The target is a conjugal transfer protein from the Pseudomonas syringae group.

Target sequence: MSSVALSTIALTFACASLTMLGEPCHAETMVFTNQANPVFNTGNAKIVFVDAVEALEAQISEGLPADPSQAAAEAKRRMEGPSGRRFINGMRDAQQGVADAWSLQVEKLPAVVVDRAYVTYGISDVGAAEQLIASSREARKP

Starting nanobody, numbered sequentially along the chain: EVQLVESGGGLVQAGGSLRLSCVASGITFILLGMAWYRQPPGNERDWVATIYNKTINYADSVKGRFTVSRDNAKNTLYLQMNSLEPEDTATYYCWDQKRRIWGQGTLVTVSS

Structure prediction before any mutation:
Amino acid sequence: MSSVALSTIALTFACASLTMLGEPCHAETMVFTNQANPVFNTGNAKIVFVDAVEALEAQISEGLPADPSQAAAEAKRRMEGPSGRRFINGMRDAQQGVADAWSLQVEKLPAVVVDRAYVTYGISDVGAAEQLIASSREARKP
Amino acid sequence: EVQLVESGGGLVQAGGSLRLSCVASGITFILLGMAWYRQPPGNERDWVATIYNKTINYADSVKGRFTVSRDNAKNTLYLQMNSLEPEDTATYYCWDQKRRIWGQGTLVTVSS
Repeated sequence: MSSVALSTIALTFACASLTMLGEPCHAETMVFTNQANPVFNTGNAKIVFVDAVEALEAQISEGLPADPSQAAAEAKRRMEGPSGRRFINGMRDAQQGVADAWSLQVEKLPAVVVDRAYVTYGISDVGAAEQLIASSREARKP
Repeated sequence: EVQLVESGGGLVQAGGSLRLSCVASGITFILLGMAWYRQPPGNERDWVATIYNKTINYADSVKGRFTVSRDNAKNTLYLQMNSLEPEDTATYYCWDQKRRIWGQGTLVTVSS
């Protein structure tokens, strides 16, 4: 159930011109995913994990003792050290990822969004999704 | 500055095993999505495996032979490679998906 939203913006055209002038010229790909909807072949795409809060909590909690008081003590030690700082920074990034999904009105996962304007849903192979979008953009050129 | 450093490559006989490590330094957040890629001599870089949280995906060519694991306390990603074949000869790279950072690579050579 793939969906592709297309615009006639000629980014490929501008990319060729910028490359000749030595500037990097890349279509921006964002991928929205979670543990239940994994992706692969992602290349240089920016990956947004919409379940990152839950994933971060799972990682900081990994291997805690079964005894509740020992678990609480160990969790406290982790939060006071470098792991805690990394966790707090990761939570900020996770919240931004959710905000990005809302801003782009991402409706399904996985989603591959190119140039904040073209989207596919349900394609786990990101390279294939990018190719589909690129092909559709070329077919629409006047 | 974030750096990924691979190690554990070397020369091994076909059928042998190696364990690669990728250690992250300079990070200020937890690494969530990581991957292994490899570049055979004279060829393009190929995807090997991806890990996110507890979900791991493997390329078909390595399924059942390679295993990814991670030690978050050490900021280390592992690739256990068993039943190595000459076709596995490549430079292996660790990749941070969110930050789009490559390691320097570690060479694995599998002799027949």

All structures and binding outcomes here are computed predictions; none has been measured.

## Mutant 1: Y52M

Problem: The binder's Tyr52, in CDR2, lies against target residues Asn34, Gln35, Phe49 and Asp51 and hydrogen-bonds to Asp51. What does Y52M do?

Solution: Predicted binding is greatly reduced, and the mutant cannot be placed reliably on the target. Methionine is hydrophobic but has neither ring nor hydroxyl, so it probably cannot reproduce tyrosine's mix of flat packing and hydrogen bonding. The starting sequence remains the working design.

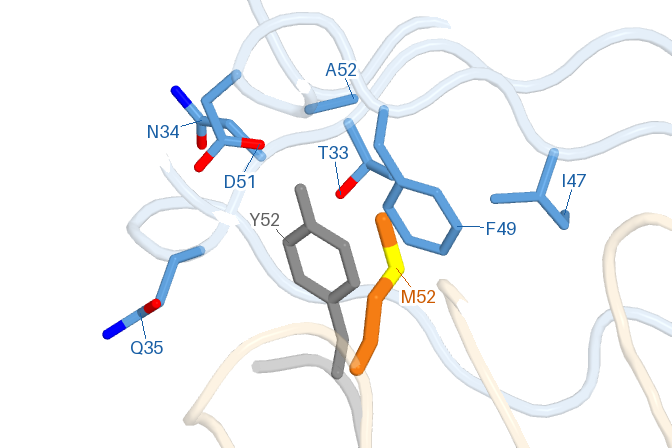
Y52M laid onto the earlier pose, with the old side chain gray, the new one orange, and target residues including Gln35, Phe49 and Asp51 blue. Throughout, dashed lines are the polar contacts of just the one model drawn; the discussion ignores those that don't recur across predictions.

## Mutant 2: Y52W

Problem: Y52W puts a different aromatic residue where tyrosine meets the target's Asn34, Gln35, Phe49 and Asp51. How does it fare?

Solution: The modelled interface deteriorates sharply, with no dependable binding position. Aromatic character alone seems insufficient: tryptophan is bulkier, and its hydrogen-bond donor sits elsewhere than tyrosine's. Tyr52 stays.

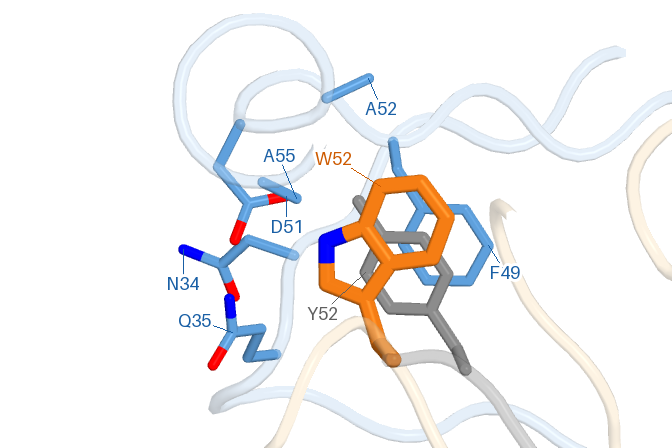
Y52W beside target residues Asn34, Gln35, Phe49 and Asp51.

## Mutant 3: I30V

Problem: The binder's Ile30, in CDR1, rests against the target's Leu56, Arg86 and Phe87. What happens when I30V shortens it by a carbon?

Solution: Predicted binding is improved, and I30V enters the working design. Val30 keeps Leu56 and Arg86 but no longer reaches Phe87. A smaller branched hydrophobic residue may sit more comfortably against this helical surface, though the contacts alone do not explain the gain.

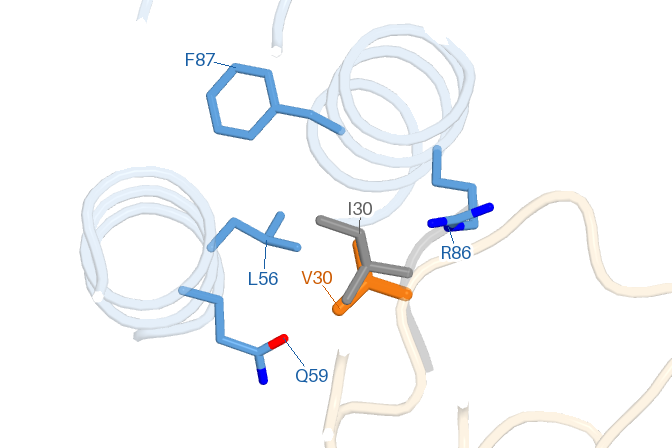
I30V with target residues Leu56, Gln59, Arg86 and Phe87.

## Mutant 4: V30G

Problem: The binder's Val30 now touches the target's Leu56 and Arg86. What follows when V30G removes the side chain?

Solution: The modelled interface deteriorates. Gly30 only grazes target Gln59. Binder Phe29 gains contact with target Ile60, but binder Ile27 leaves target Arg86, and binder Thr28 loses its backbone hydrogen bond to target Asn89. Some hydrophobic bulk here probably steadies the loop, so Val30 is kept.

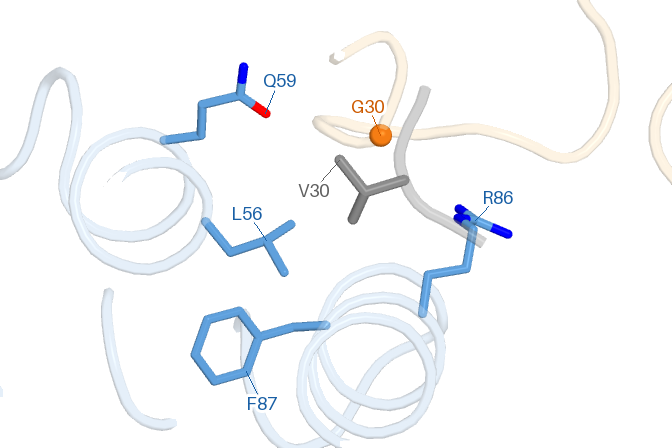
V30G with target residues Leu56, Gln59, Arg86 and Phe87.

## Mutant 5: F29R

Problem: In the working design, Phe29 of CDR1 only brushes the target's Arg86. What is the effect of F29R?

Solution: Predicted binding is reduced by a wide margin, and the change is dropped. Arg29 finds no lasting partner. Binder Tyr37 switches its hydrogen bond from the backbone of target Asn41 to that of Thr42, binder Arg100 meets target Lys46, and binder Thr55 loses its packing against target Gln35. These scattered shifts suggest that phenylalanine helps set how the binder sits.

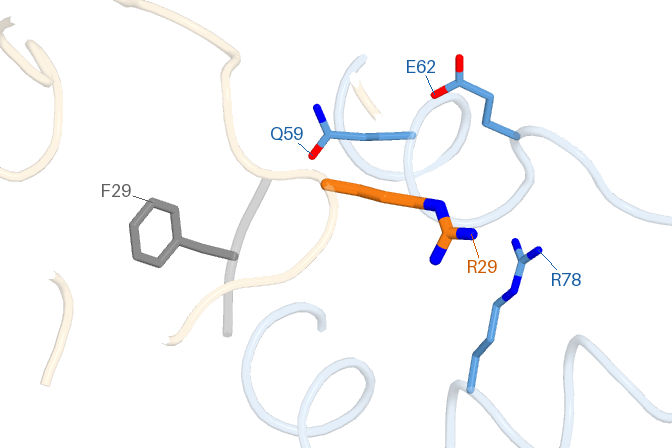
F29R, with the old binder laid onto the new pose, near target residues Gln59, Glu62 and Arg78.

## Mutant 6: F29Y

Problem: F29Y adds a hydroxyl to the same ring that skims target Arg86. How does the interface respond?

Solution: The modelled interface deteriorates severely. Tyr29 makes no persistent target contact, binder Ile27 loses target Arg86, and binder Tyr37 loses its bond to the backbone of target Asn41. Both replacements add polarity, so a nonpolar ring may be needed to shape CDR1. Phe29 stays.

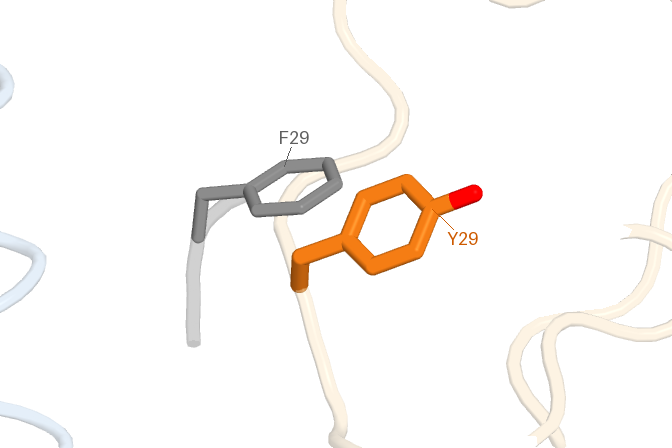
F29Y, with the old binder laid onto the new pose and no target residue close enough to draw.

## Mutant 7: T55N

Problem: The binder's Thr55, in CDR2, touches and hydrogen-bonds to the target's Gln35. What does T55N bring?

Solution: Predicted binding is reduced, so threonine is retained. Asn55 still touches Gln35 but bonds to its backbone, while binder Ile27 loses target Arg86. Threonine's compact, branched shape may suit this polar loop better than a longer amide does.

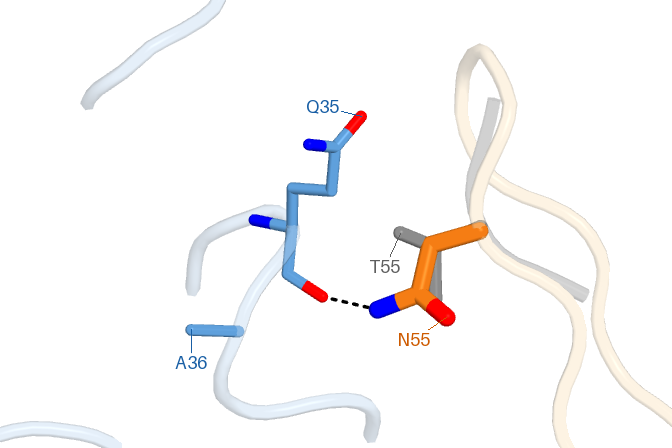
T55N beside target residues Gln35 and Ala36.

## Mutant 8: G33M

Problem: The binder's Gly33, in CDR1, has only glancing contact with the target's Phe49. What happens when G33M gives it a long side chain?

Solution: The modelled interface deteriorates greatly. Met33 reaches the target's strand residues Ile47 and Phe49, but binder Ile27, Thr28 and Val30 lose their respective contacts with target Arg86, Asn89 and Leu56. The added bulk probably levers CDR1 off the helices, costing more than it gains locally. Gly33 remains.

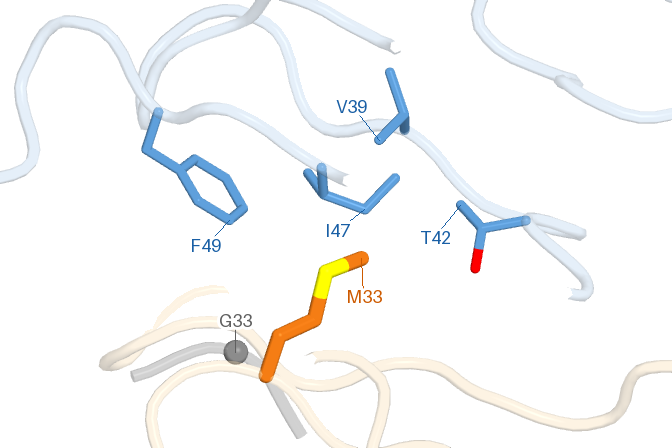
G33M among target residues Val39, Thr42, Ile47 and Phe49.

## Mutant 9: T55L

Problem: T55L replaces the binder threonine that touches and hydrogen-bonds to target Gln35 with a hydrophobic residue. What is the result?

Solution: Predicted binding is strongly reduced, and no trustworthy placement emerges. Leucine is larger and its side chain cannot hydrogen-bond. Taken with the milder loss for asparagine, this suggests that both small size and polarity matter. Thr55 stays.

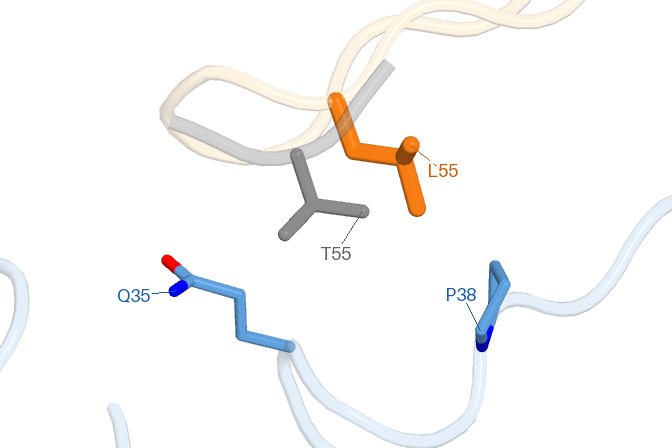
T55L beside target residues Gln35 and Pro38.

## Mutant 10: N57M

Problem: The binder's Asn57, in CDR2, leans on the target's Pro38. What does N57M do?

Solution: The modelled interface improves, and N57M joins I30V in the working design. Met57 spans target Pro38, Val39 and Phe40, a hydrophobic stretch that probably suits a flexible nonpolar chain better than an amide.

Elsewhere, binder Thr50 gains a hydrogen bond to the backbone of target Val39, the backbone of binder Leu31 bonds to target Gln59, and binder Leu32 meets target Phe49. Binder Thr55 gives up its earlier hydrogen bond to target Gln35.

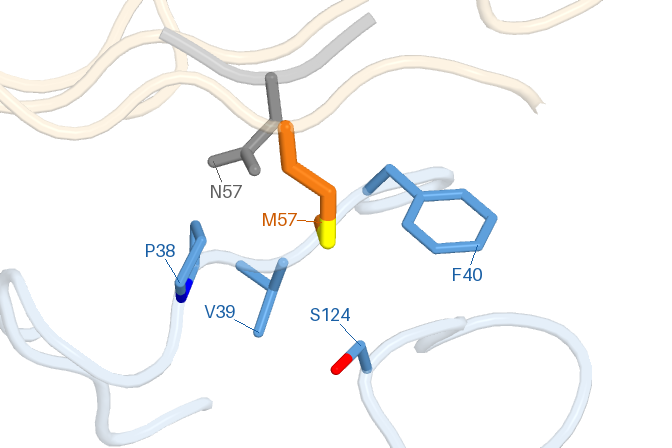
N57M with target residues Pro38, Val39, Phe40 and Ser124.

## Mutant 11: R100S

Problem: The binder's Arg100, in CDR3, lies along the target's Asn44 and hydrogen-bonds to its backbone. How does R100S fare?

Solution: Predicted binding is much reduced, so Arg100 is kept. Ser100 still bonds to that backbone but loses the packing. Binder Leu32 trades target Phe49 for Ala55, and the newly gained bonds of binder Leu31 and Thr50 disappear. Arginine's length seems to matter beyond the hydrogen bond itself.

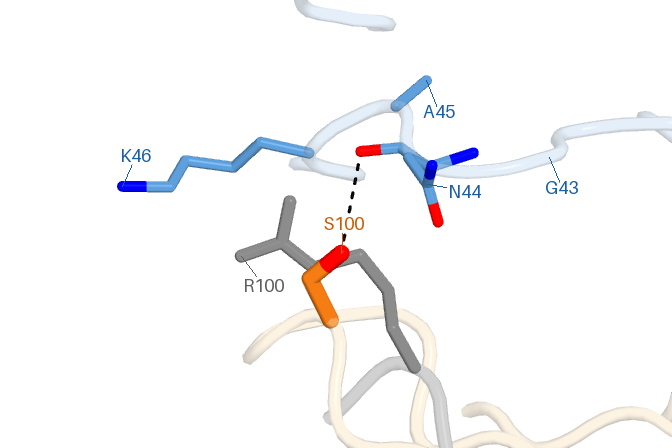
R100S with target residues Gly43, Asn44, Ala45 and Lys46.

## Mutant 12: N53Y

Problem: The binder's Asn53, in CDR2, contacts the target's Gln35 and hydrogen-bonds to it. What comes of N53Y?

Solution: The modelled interface deteriorates markedly. Tyr53 touches target Gln35 and Ala55 without the hydrogen bond. Binder Leu31, Tyr37 and Thr50 also lose their bonds to target Gln59, Asn41 and Val39, respectively. The large ring probably pushes the binder out of alignment, and Asn53 stays.

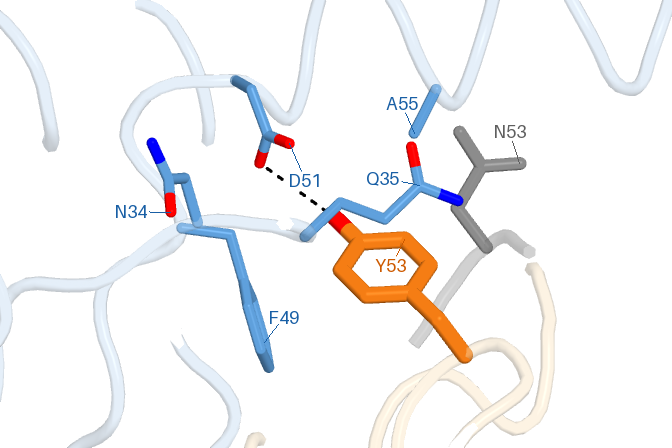
N53Y near target residues Asn34, Gln35, Phe49, Asp51 and Ala55.

## Mutant 13: I27N

Problem: The binder's Ile27, in CDR1, sits against the target's Arg86. What is the effect of the polar change I27N?

Solution: Predicted binding is reduced. Asn27 hardly reaches Arg86, binder Thr28 loses its bond to target Asn89, and binder Val30 leaves target Leu56 and Arg86. Arginine has a hydrocarbon stem as well as a charged tip, which may be why isoleucine is the better neighbour. Ile27 is retained.

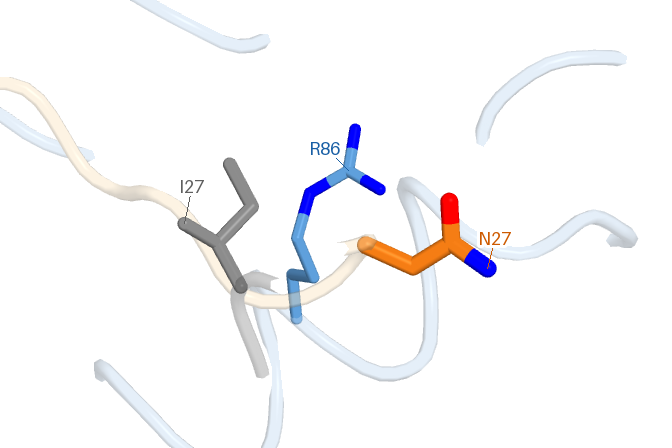
I27N beside target residue Arg86.

## Mutant 14: Y52R

Problem: The binder's Tyr52 now touches target Ala55 as well as Asn34, Gln35, Phe49 and its hydrogen-bond partner Asp51. What happens when Y52R puts a positive charge here?

Solution: The modelled interface deteriorates drastically, leaving the binding position uncertain. Arginine could in principle pair with aspartate but, like methionine and tryptophan, apparently cannot match the geometry of tyrosine's ring and hydroxyl. The working design keeps Tyr52.

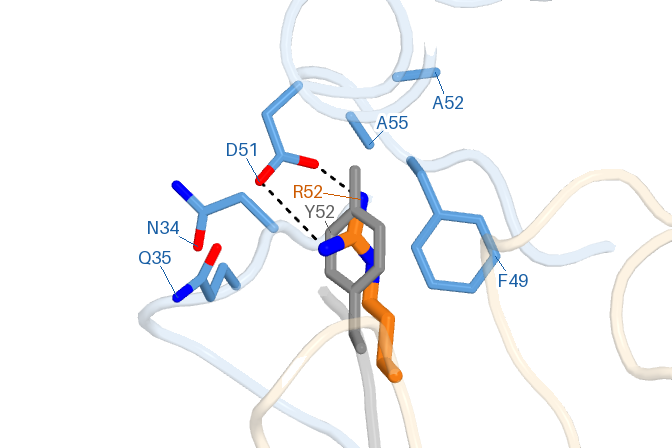
Y52R beside target residues Asn34, Gln35, Phe49, Asp51 and Ala55.

## Mutant 15: R100Y

Problem: R100Y puts a ring in place of the binder arginine that rests on target Asn44 and bonds to its backbone. What follows?

Solution: Predicted binding is heavily reduced, with no reliable arrangement of the complex. Since neither serine nor tyrosine substitutes, this target loop may favor a long, flexible hydrogen-bond donor. Arg100 stays.

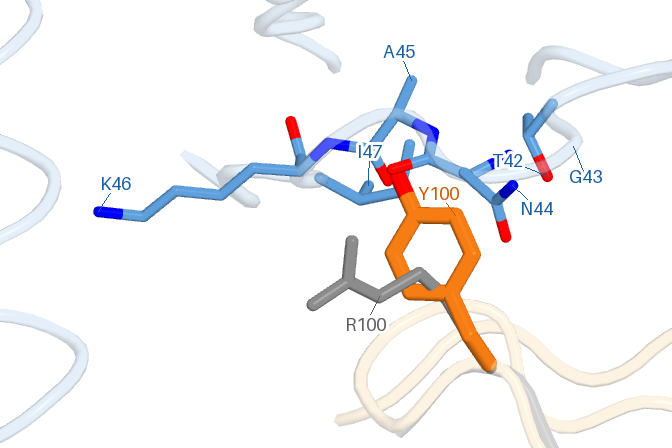
R100Y laid onto the earlier pose, with target residues Thr42 through Ile47.

## Mutant 16: L31N

Problem: The binder's Leu31, in CDR1, hydrogen-bonds to the target's Gln59 through its own backbone. What does L31N do?

Solution: The modelled interface deteriorates greatly, and the mutant has no well-defined placement. The backbone bond does not explain this, since asparagine could make it too. Leucine's hydrophobic side chain may support the loop's shape or fit, and it is kept.

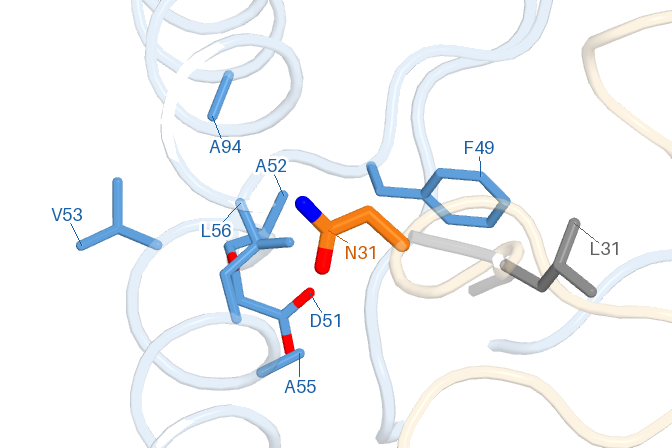
L31N laid onto the earlier pose, near target residues including Phe49, Ala52, Ala55 and Leu56.

## The resulting design

The best design carries I30V and N57M, and its predicted binding is greatly improved over the start, with a confidently modelled interface.

Final sequence: EVQLVESGGGLVQAGGSLRLSCVASGITFVLLGMAWYRQPPGNERDWVATIYNKTIMYADSVKGRFTVSRDNAKNTLYLQMNSLEPEDTATYYCWDQKRRIWGQGTLVTVSS

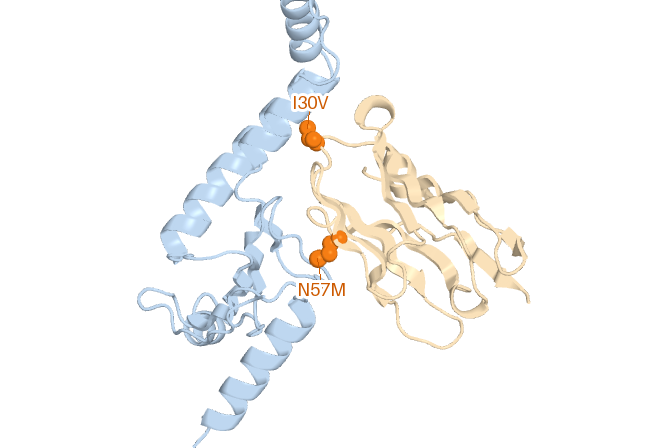
The whole final complex, with the target pale blue, the binder pale orange, and the changed side chains Val30 and Met57 as orange spheres.

## What this target wants

Against the target's helices, the predictions favor a hydrophobic CDR1: Ile27 on target Arg86, and a modestly sized Val30 on target Leu56 and Arg86. They also favor keeping binder Phe29 and Leu31 nonpolar, despite their limited direct contacts, and leaving Gly33 small.

In CDR2, they favor Tyr52 for packing against target Phe49 and bonding to Asp51, compact polar Asn53 and Thr55 around target Gln35, and flexible, hydrophobic Met57 along target Pro38 to Phe40. In CDR3, the preferred partner for target Asn44 is the long Arg100.

The final model also has contacts at positions never varied, including binder Trp47 on target Phe40, hydrogen bonds from binder Asn72 and Trp95 to target Glu62 and Thr42, and a salt bridge between binder Lys98 and target Asp93.

The predictions weigh against added bulk at binder positions 33, 53 and 55, polar replacements at 27, 29 and 31, glycine at 30, and every tested substitute for Tyr52 or Arg100. They favor extra packing where it leaves the rest of the interface largely in place.